Client: The target is a DUF4440 domain-containing protein from Halioglobus sp., possibly just one domain of it, and the binder is a nanobody.

Target: MDQSHHKVLESQERELVSPDSRKNRSRIAELLADNFEEYGSSGKVFRKSDVLASLGSSVNYSLTDFSFRDIAKGITLVKYRSQTEGQVALRSSIWVQSEGNWRLLHHQATVVPHAT

Starting nanobody: QVQLVESGGGLVQPGGSLRLSCVDSRSFLGYFNSNWYRQAPGKERELVAALRLDGSTKYADSVKGRFTISRDNAKNTVYLQMRDLKPEDTAVYYCNLYTPTGLVTFPWGQGTQVTVSS

In silico complex, binder last:
């Protein structure tokens, strides 16, 4: 089974939260669709401009349990688990391919309630 | 540009108390997780306390029982209450705000110096 674009998408998810990658505003901008949205857990909708205005720090994340569903040509659902500072979230992303590049269209995370 | 402002530091004797504040009037704190970090001279910045949107907290072992993180959404302020301060708590303290996904984070502010010395 050809999964080469799945490895690209996993790498790009890791870039978006990586301290080193977030130093490169131009690269982060390439990874986001112009109409990118993230539904925050508070109900606020964050957009590409919010991400780009906030580059300058990062939080360390451990990303695991990646799975992929190719919904259509050039459209892939990515799901995974993240952990930072003891908080776990289940994440979903929609990536779309445009002009040979994969760009994040939508991202959302459901925080897993804290257990002892 | 968006920038966090830390305050409340100072010189204090061992056993003393300080309350640090972190504010950004342009953002609603209810959208973000909050962390306090500290950096001593010659050392890496380390996590001190975390307060999540769901109310859960995490503390470094070295400060458990002595430090308390909290926030007041009406004042758009995150606090770090420090009690029983020790010389090893001497550092510049920084706050950080971020969405749970980490896609929206705040640039580091200047921090606030805490010096514990007899």

Where does the nanobody sit?

Consultant: Numbering each chain sequentially, its CDR3 loop lies against target residues including Arg22, Glu38, Phe46, Tyr61, His107 and the loop around Ser57. CDR1 meets the target's Lys44 and Phe46, and CDR2 its Glu85 and Gln87. Every structure and binding outcome here is computed, with nothing measured.

Client: What does changing the binder's proline 100 to threonine do to predicted binding?

Consultant: Negative. This CDR3 residue keeps its backbone hydrogen bond to the target's Tyr61 and adds bonds to Arg91 and Gln87. But the pose shifts, and the binder's Asn33, Leu47 and Arg52 lose contacts with the target's Gln87 and Glu85, which may outweigh the gains.

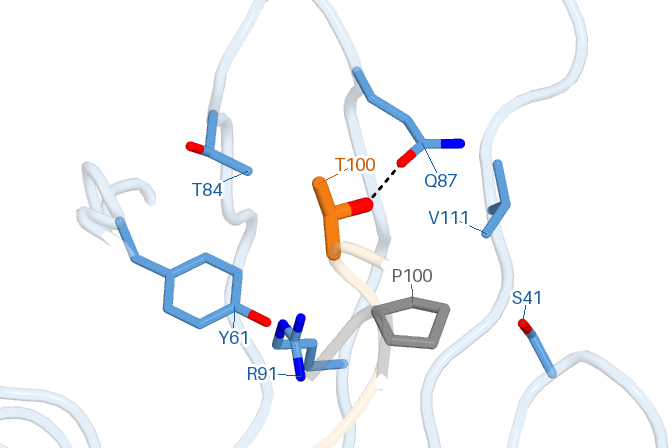
Proline 100 to threonine near target Tyr61, Gln87 and Arg91, with the old side chain gray, the new one orange and target residues blue. Only one of the repeated predictions is pictured each time, with dashes for its possible hydrogen bonds; the discussion ignores those that don't recur across predictions.

Client: If I drop phenylalanine 32 to tryptophan, do I miss a better binder?

Consultant: No, predicted binding declines. In CDR1, Phe32 rests against the target's Phe46. The mutant has no reliable pose, so crowding by the larger ring is only a guess.

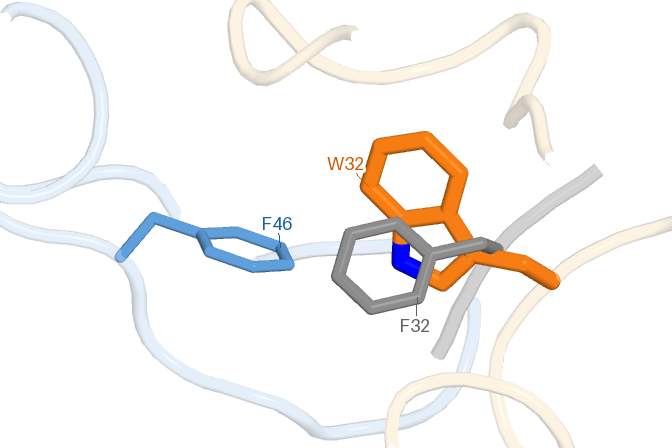
Phenylalanine 32 to tryptophan beside target Phe46.

Client: Is the proline 100 to valine mutant stronger or weaker than the working design?

Consultant: Stronger, by prediction, so it becomes the working design. Valine keeps the backbone bond to the target's Tyr61 and adds packing against Val111, while the binder's Thr101 settles against the target's Arg91. Threonine has nearly the same shape, so valine's nonpolar surface probably makes the difference.

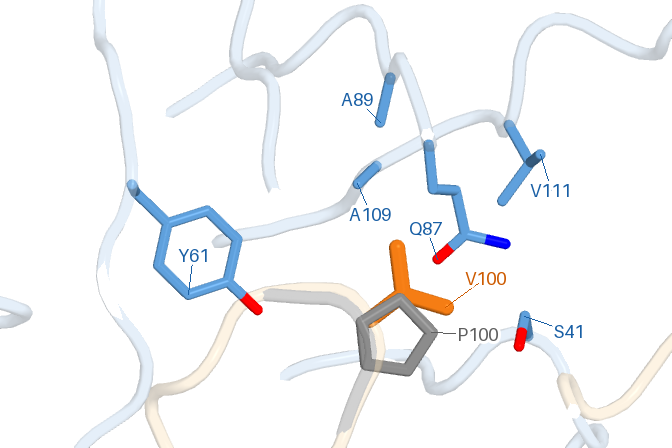
Proline 100 to valine near target Tyr61, Ala109 and Val111.

Client: What is the effect of serine 56 to threonine?

Consultant: Neutral in the predictions, so serine stays. This CDR2 residue only grazes the target's His114, and threonine makes no lasting contact.

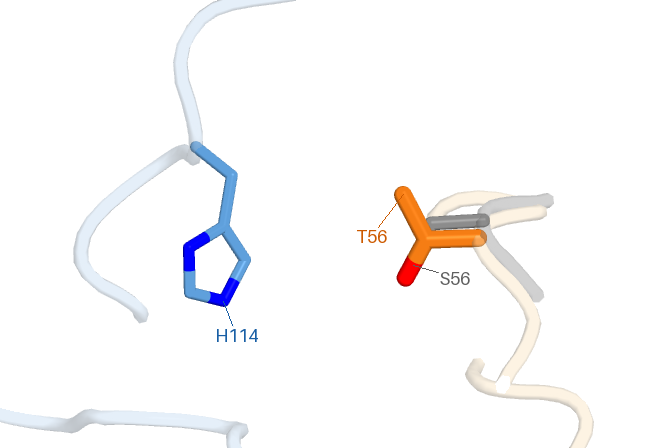
Serine 56 to threonine near target His114.

Client: I'm tempted to skip threonine 101 to tyrosine. Would that be a loss?

Consultant: No, predicted binding falls sharply. In CDR3, Thr101 hydrogen-bonds to the target's Glu38, nestles against Arg91 and His107, and bonds to Arg91 through its backbone. Tyrosine yields no trustworthy pose, perhaps because its ring cannot reproduce that compact polar fit.

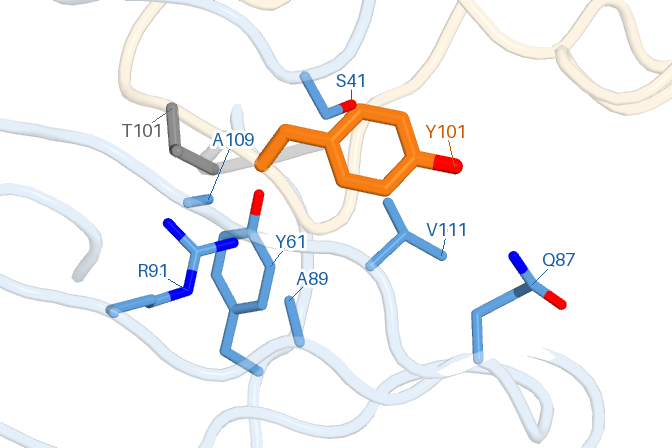
Threonine 101 to tyrosine near target Tyr61, Arg91 and Val111.

Client: And threonine 101 to valine: stronger or weaker?

Consultant: Far weaker, as modelled, again without a dependable pose. Valine matches threonine's size but lacks its hydroxyl, suggesting that the bond to the target's Glu38 matters.

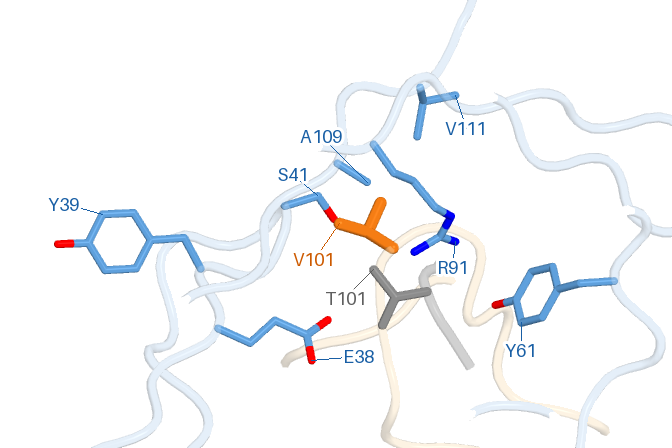
Threonine 101 to valine near target Glu38 and Arg91.

Client: How does glycine 102 to glutamate affect binding?

Consultant: Negatively, in the prediction. The backbone of Gly102, in CDR3, bonds to the target's Arg22 and Tyr61. Glutamate loses both bonds and meets the target's Glu38, Ser41 and Phe46 in a shifted pose. The original arrangement may leave no room for a side chain.

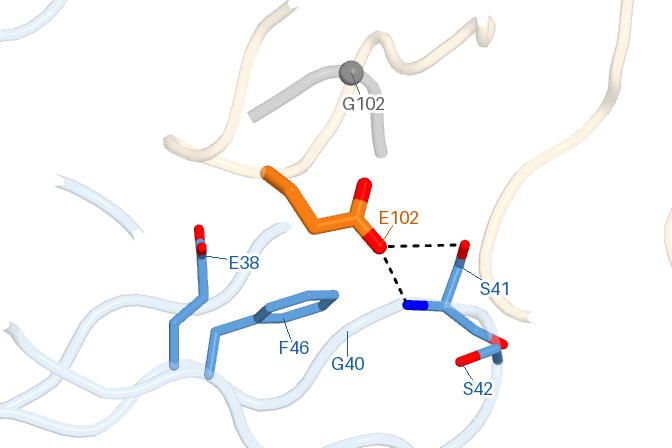
Glycine 102 to glutamate near target Glu38, Ser41 and Phe46, with the old binder laid onto the new pose.

Client: Would dropping tyrosine 98 to arginine mean missing a better binder?

Consultant: Yes, it is predicted to bind better and joins Val100 in the working design. Tyrosine, in CDR3, simply leans on the target's Val59. Arginine keeps that contact, hydrogen-bonds to Tyr61 and forms a salt bridge with Glu85. The binder's framework Tyr37 also engages the target's Val59 and Glu85. Two hydrogen bonds disappear elsewhere, but the charge pairing plausibly outweighs them.

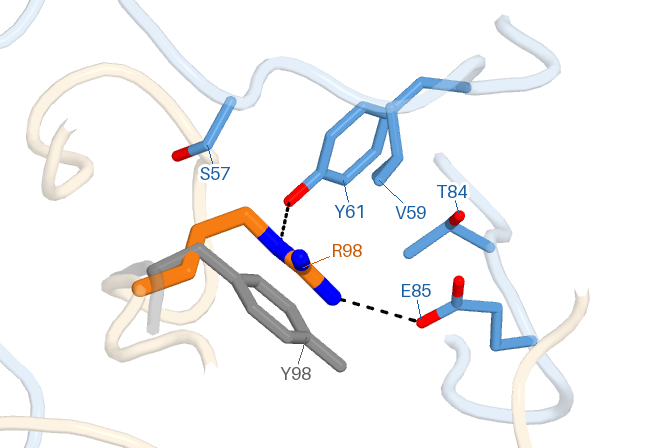
Tyrosine 98 to arginine near target Val59, Tyr61 and Glu85.

Client: Does threonine 105 to asparagine give a stronger binder or a weaker one?

Consultant: A stronger one, computationally, and it carries forward too. Threonine, in CDR3, now bonds only with the target's Ser54. Asparagine keeps a backbone bond there and adds bonds to Gly56 and Ser58, while the binder's Pro107 comes to rest on the target's Gly56. A small amide seems well suited to this loop's exposed backbone and hydroxyls.

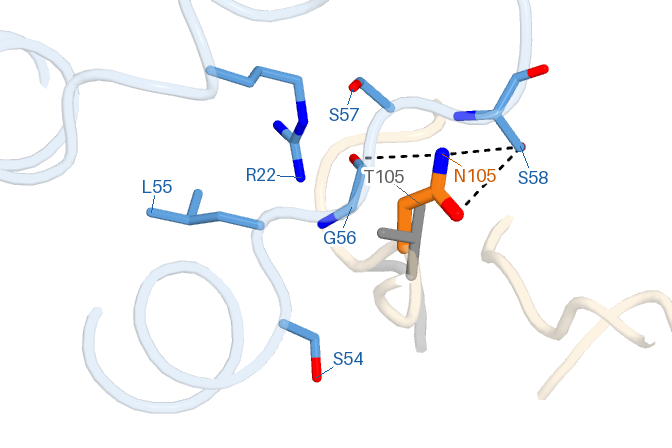
Threonine 105 to asparagine near target Ser54, Gly56 and Ser58.

Client: Asparagine 96 to leucine?

Consultant: Negative, by prediction. At the base of CDR3, Asn96 hydrogen-bonds to the target's Ser58. Leucine's side chain cannot, and it merely brushes Val59. The binder's Pro107 also leaves the target's Gly56, so the hold on that loop appears to loosen.

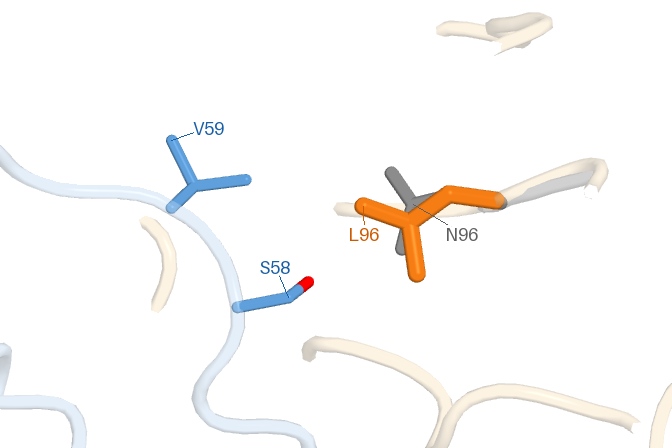
Asparagine 96 to leucine near target Ser58 and Val59.

Client: Do I miss anything by leaving out glycine 102 to arginine?

Consultant: No, expected binding declines steeply. Arginine reaches a salt bridge with the target's Glu13 and bonds to Tyr80 and His107, but sits near positively charged Arg91. Like glutamate, it gives up glycine's backbone bonds to the target's Arg22 and Tyr61, probably the shared problem.

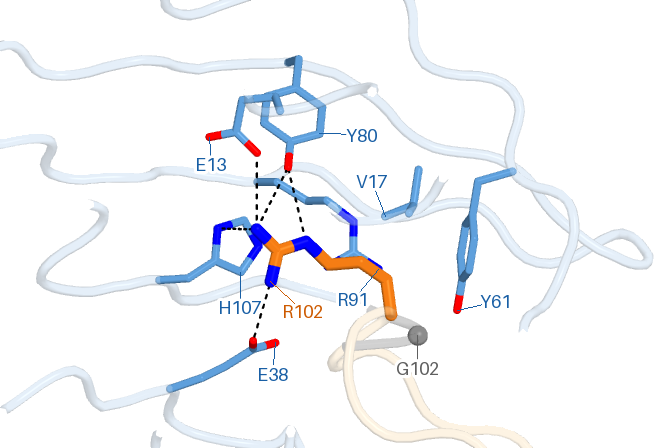
Glycine 102 to arginine near target Glu13, Tyr80, Arg91 and His107.

Client: Which describes leucine 103 to tyrosine, stronger or weaker?

Consultant: Weaker, as computed. Leu103, in CDR3, packs against the target's Leu16 and His107, with a backbone bond to Arg22. Tyrosine keeps these, adds nonpolar contacts and bonds to the target's Glu13, Tyr80 and His107. The contacts don't explain the decline.

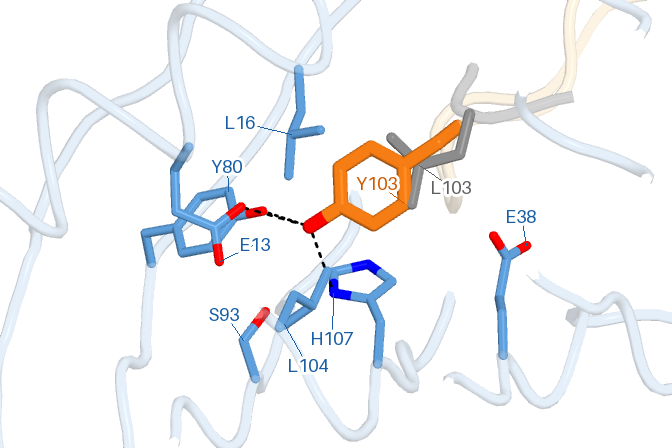
Leucine 103 to tyrosine near target Glu13, Leu16, Tyr80 and His107.

Client: What does asparagine 105 to tyrosine do to binding?

Consultant: The predicted effect is strongly negative. The ring lies against the target's Arg22, Val59 and Tyr61, but asparagine's bonds to Gly56 and Ser58 vanish, and several binder contacts with the target's Glu85 go too. Bulk seems a poor replacement for those bonds.

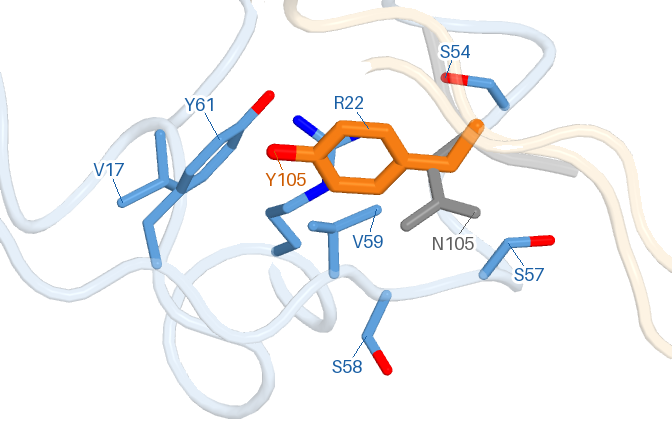
Asparagine 105 to tyrosine near target Arg22, Ser58, Val59 and Tyr61.

Client: Would cutting glycine 102 to leucine cost me a better binder?

Consultant: No, modelled binding is much worse. Leucine presses against the target's Val17, Tyr61, Arg91 and His107, but the pose moves and glycine's two backbone bonds are lost. Acidic, basic and nonpolar replacements all lose them, which points to having a side chain at all as the difficulty.

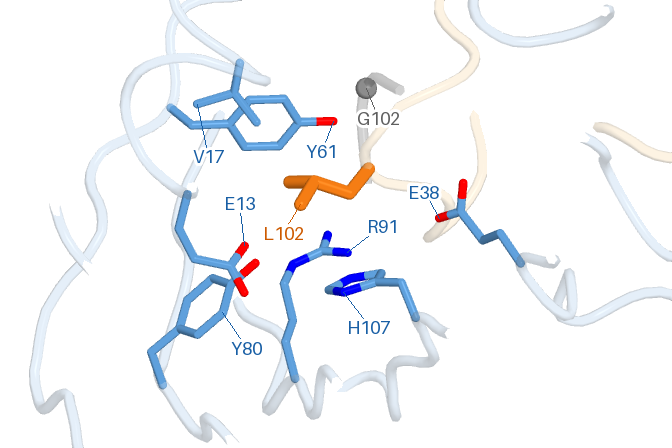
Glycine 102 to leucine near target Val17, Tyr61, Arg91 and His107.

Client: Is asparagine 105 to arginine stronger or weaker than the working design?

Consultant: Much weaker, by prediction. Arginine bonds to the target's Tyr61 but gives up the bonds to Gly56 and Ser58, as tyrosine does. It also lands near the target's Arg22, where repulsion may add to the cost.

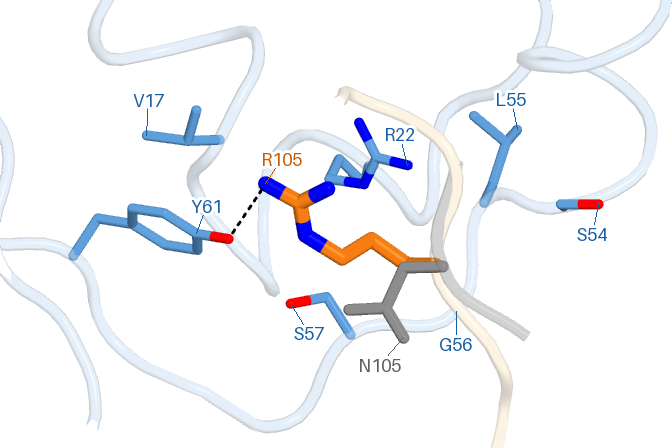
Asparagine 105 to arginine near target Arg22, Gly56 and Tyr61.

Client: What is the effect of returning arginine 98 to tyrosine?

Consultant: Strongly negative, as computed. In the working design, Arg98 bonds to the target's Ser58 and pairs with Glu85. Tyrosine keeps the Val59 contact and bonds to the target's Gln87, but loses both of those interactions, and other binder residues slip off Glu85. That supports a role for the salt bridge.

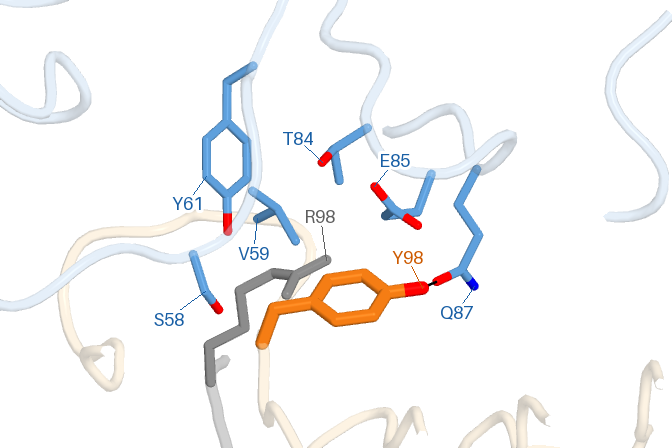
Arginine 98 to tyrosine near target Ser58, Val59, Glu85 and Gln87.

Client: If I omit asparagine 105 to aspartate, do I miss a better binder?

Consultant: No, predicted binding drops a long way, and no credible pose emerges. Aspartate is asparagine's size, but it is charged and its side chain cannot donate a hydrogen bond, which the backbone of the target's Gly56 probably needs.

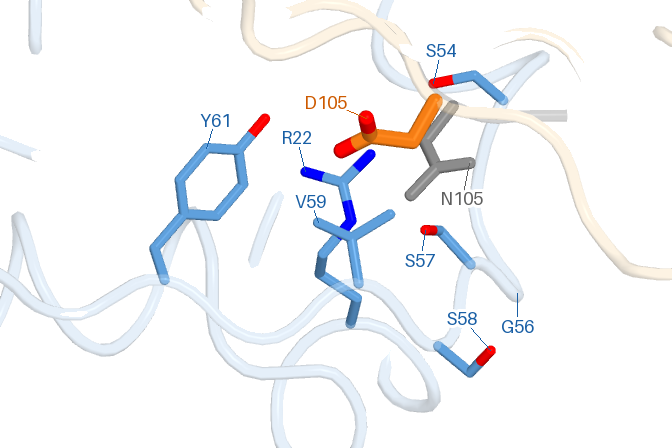
Asparagine 105 to aspartate near target Ser54, Gly56 and Ser58.

Client: Which design comes out best overall?

Consultant: The one combining tyrosine 98 to arginine, proline 100 to valine and threonine 105 to asparagine. It is predicted to bind far better than the start, with a confidently modelled interface.

Final nanobody: QVQLVESGGGLVQPGGSLRLSCVDSRSFLGYFNSNWYRQAPGKERELVAALRLDGSTKYADSVKGRFTISRDNAKNTVYLQMRDLKPEDTAVYYCNLRTVTGLVNFPWGQGTQVTVSS

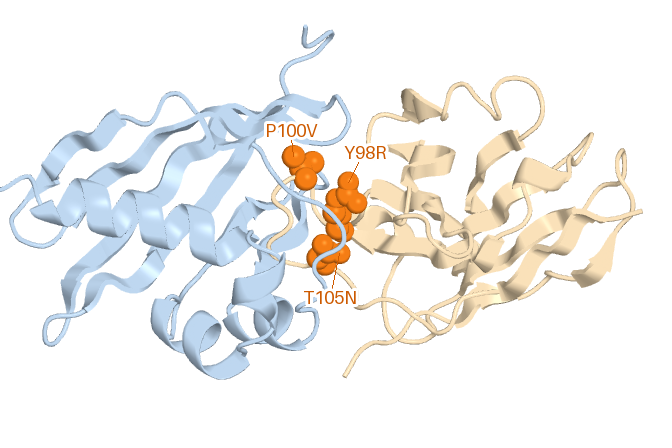
The final complex, with the target pale blue, the binder pale orange and the substituted side chains as orange spheres.

Client: So what does this target want from a binder?

Consultant: The predictions favor an interface carried mainly by CDR3. They prefer binder Arg98 for the charge of the target's Glu85, a small nonpolar valine at binder position 100 against the target's Val111, and the hydroxyl of binder Thr101 for the target's Glu38. Binder position 102 does best as glycine, its backbone bonded to the target's Arg22 and Tyr61. Neutral amides at binder positions 96 and 105 suit the target's loop around Gly56 and Ser58.

They also favor keeping binder Leu103 against the target's Leu16 and binder Phe32 against its Phe46, while binder position 56 seems to matter little. On the binder, they argue against side chains at 102, larger rings at 32, 101 or 103, leucine at 96, and bulk or charge at 105. Extra contacts alone are a poor guide, especially when they displace existing hydrogen bonds or loosen the hold on the target's Glu85.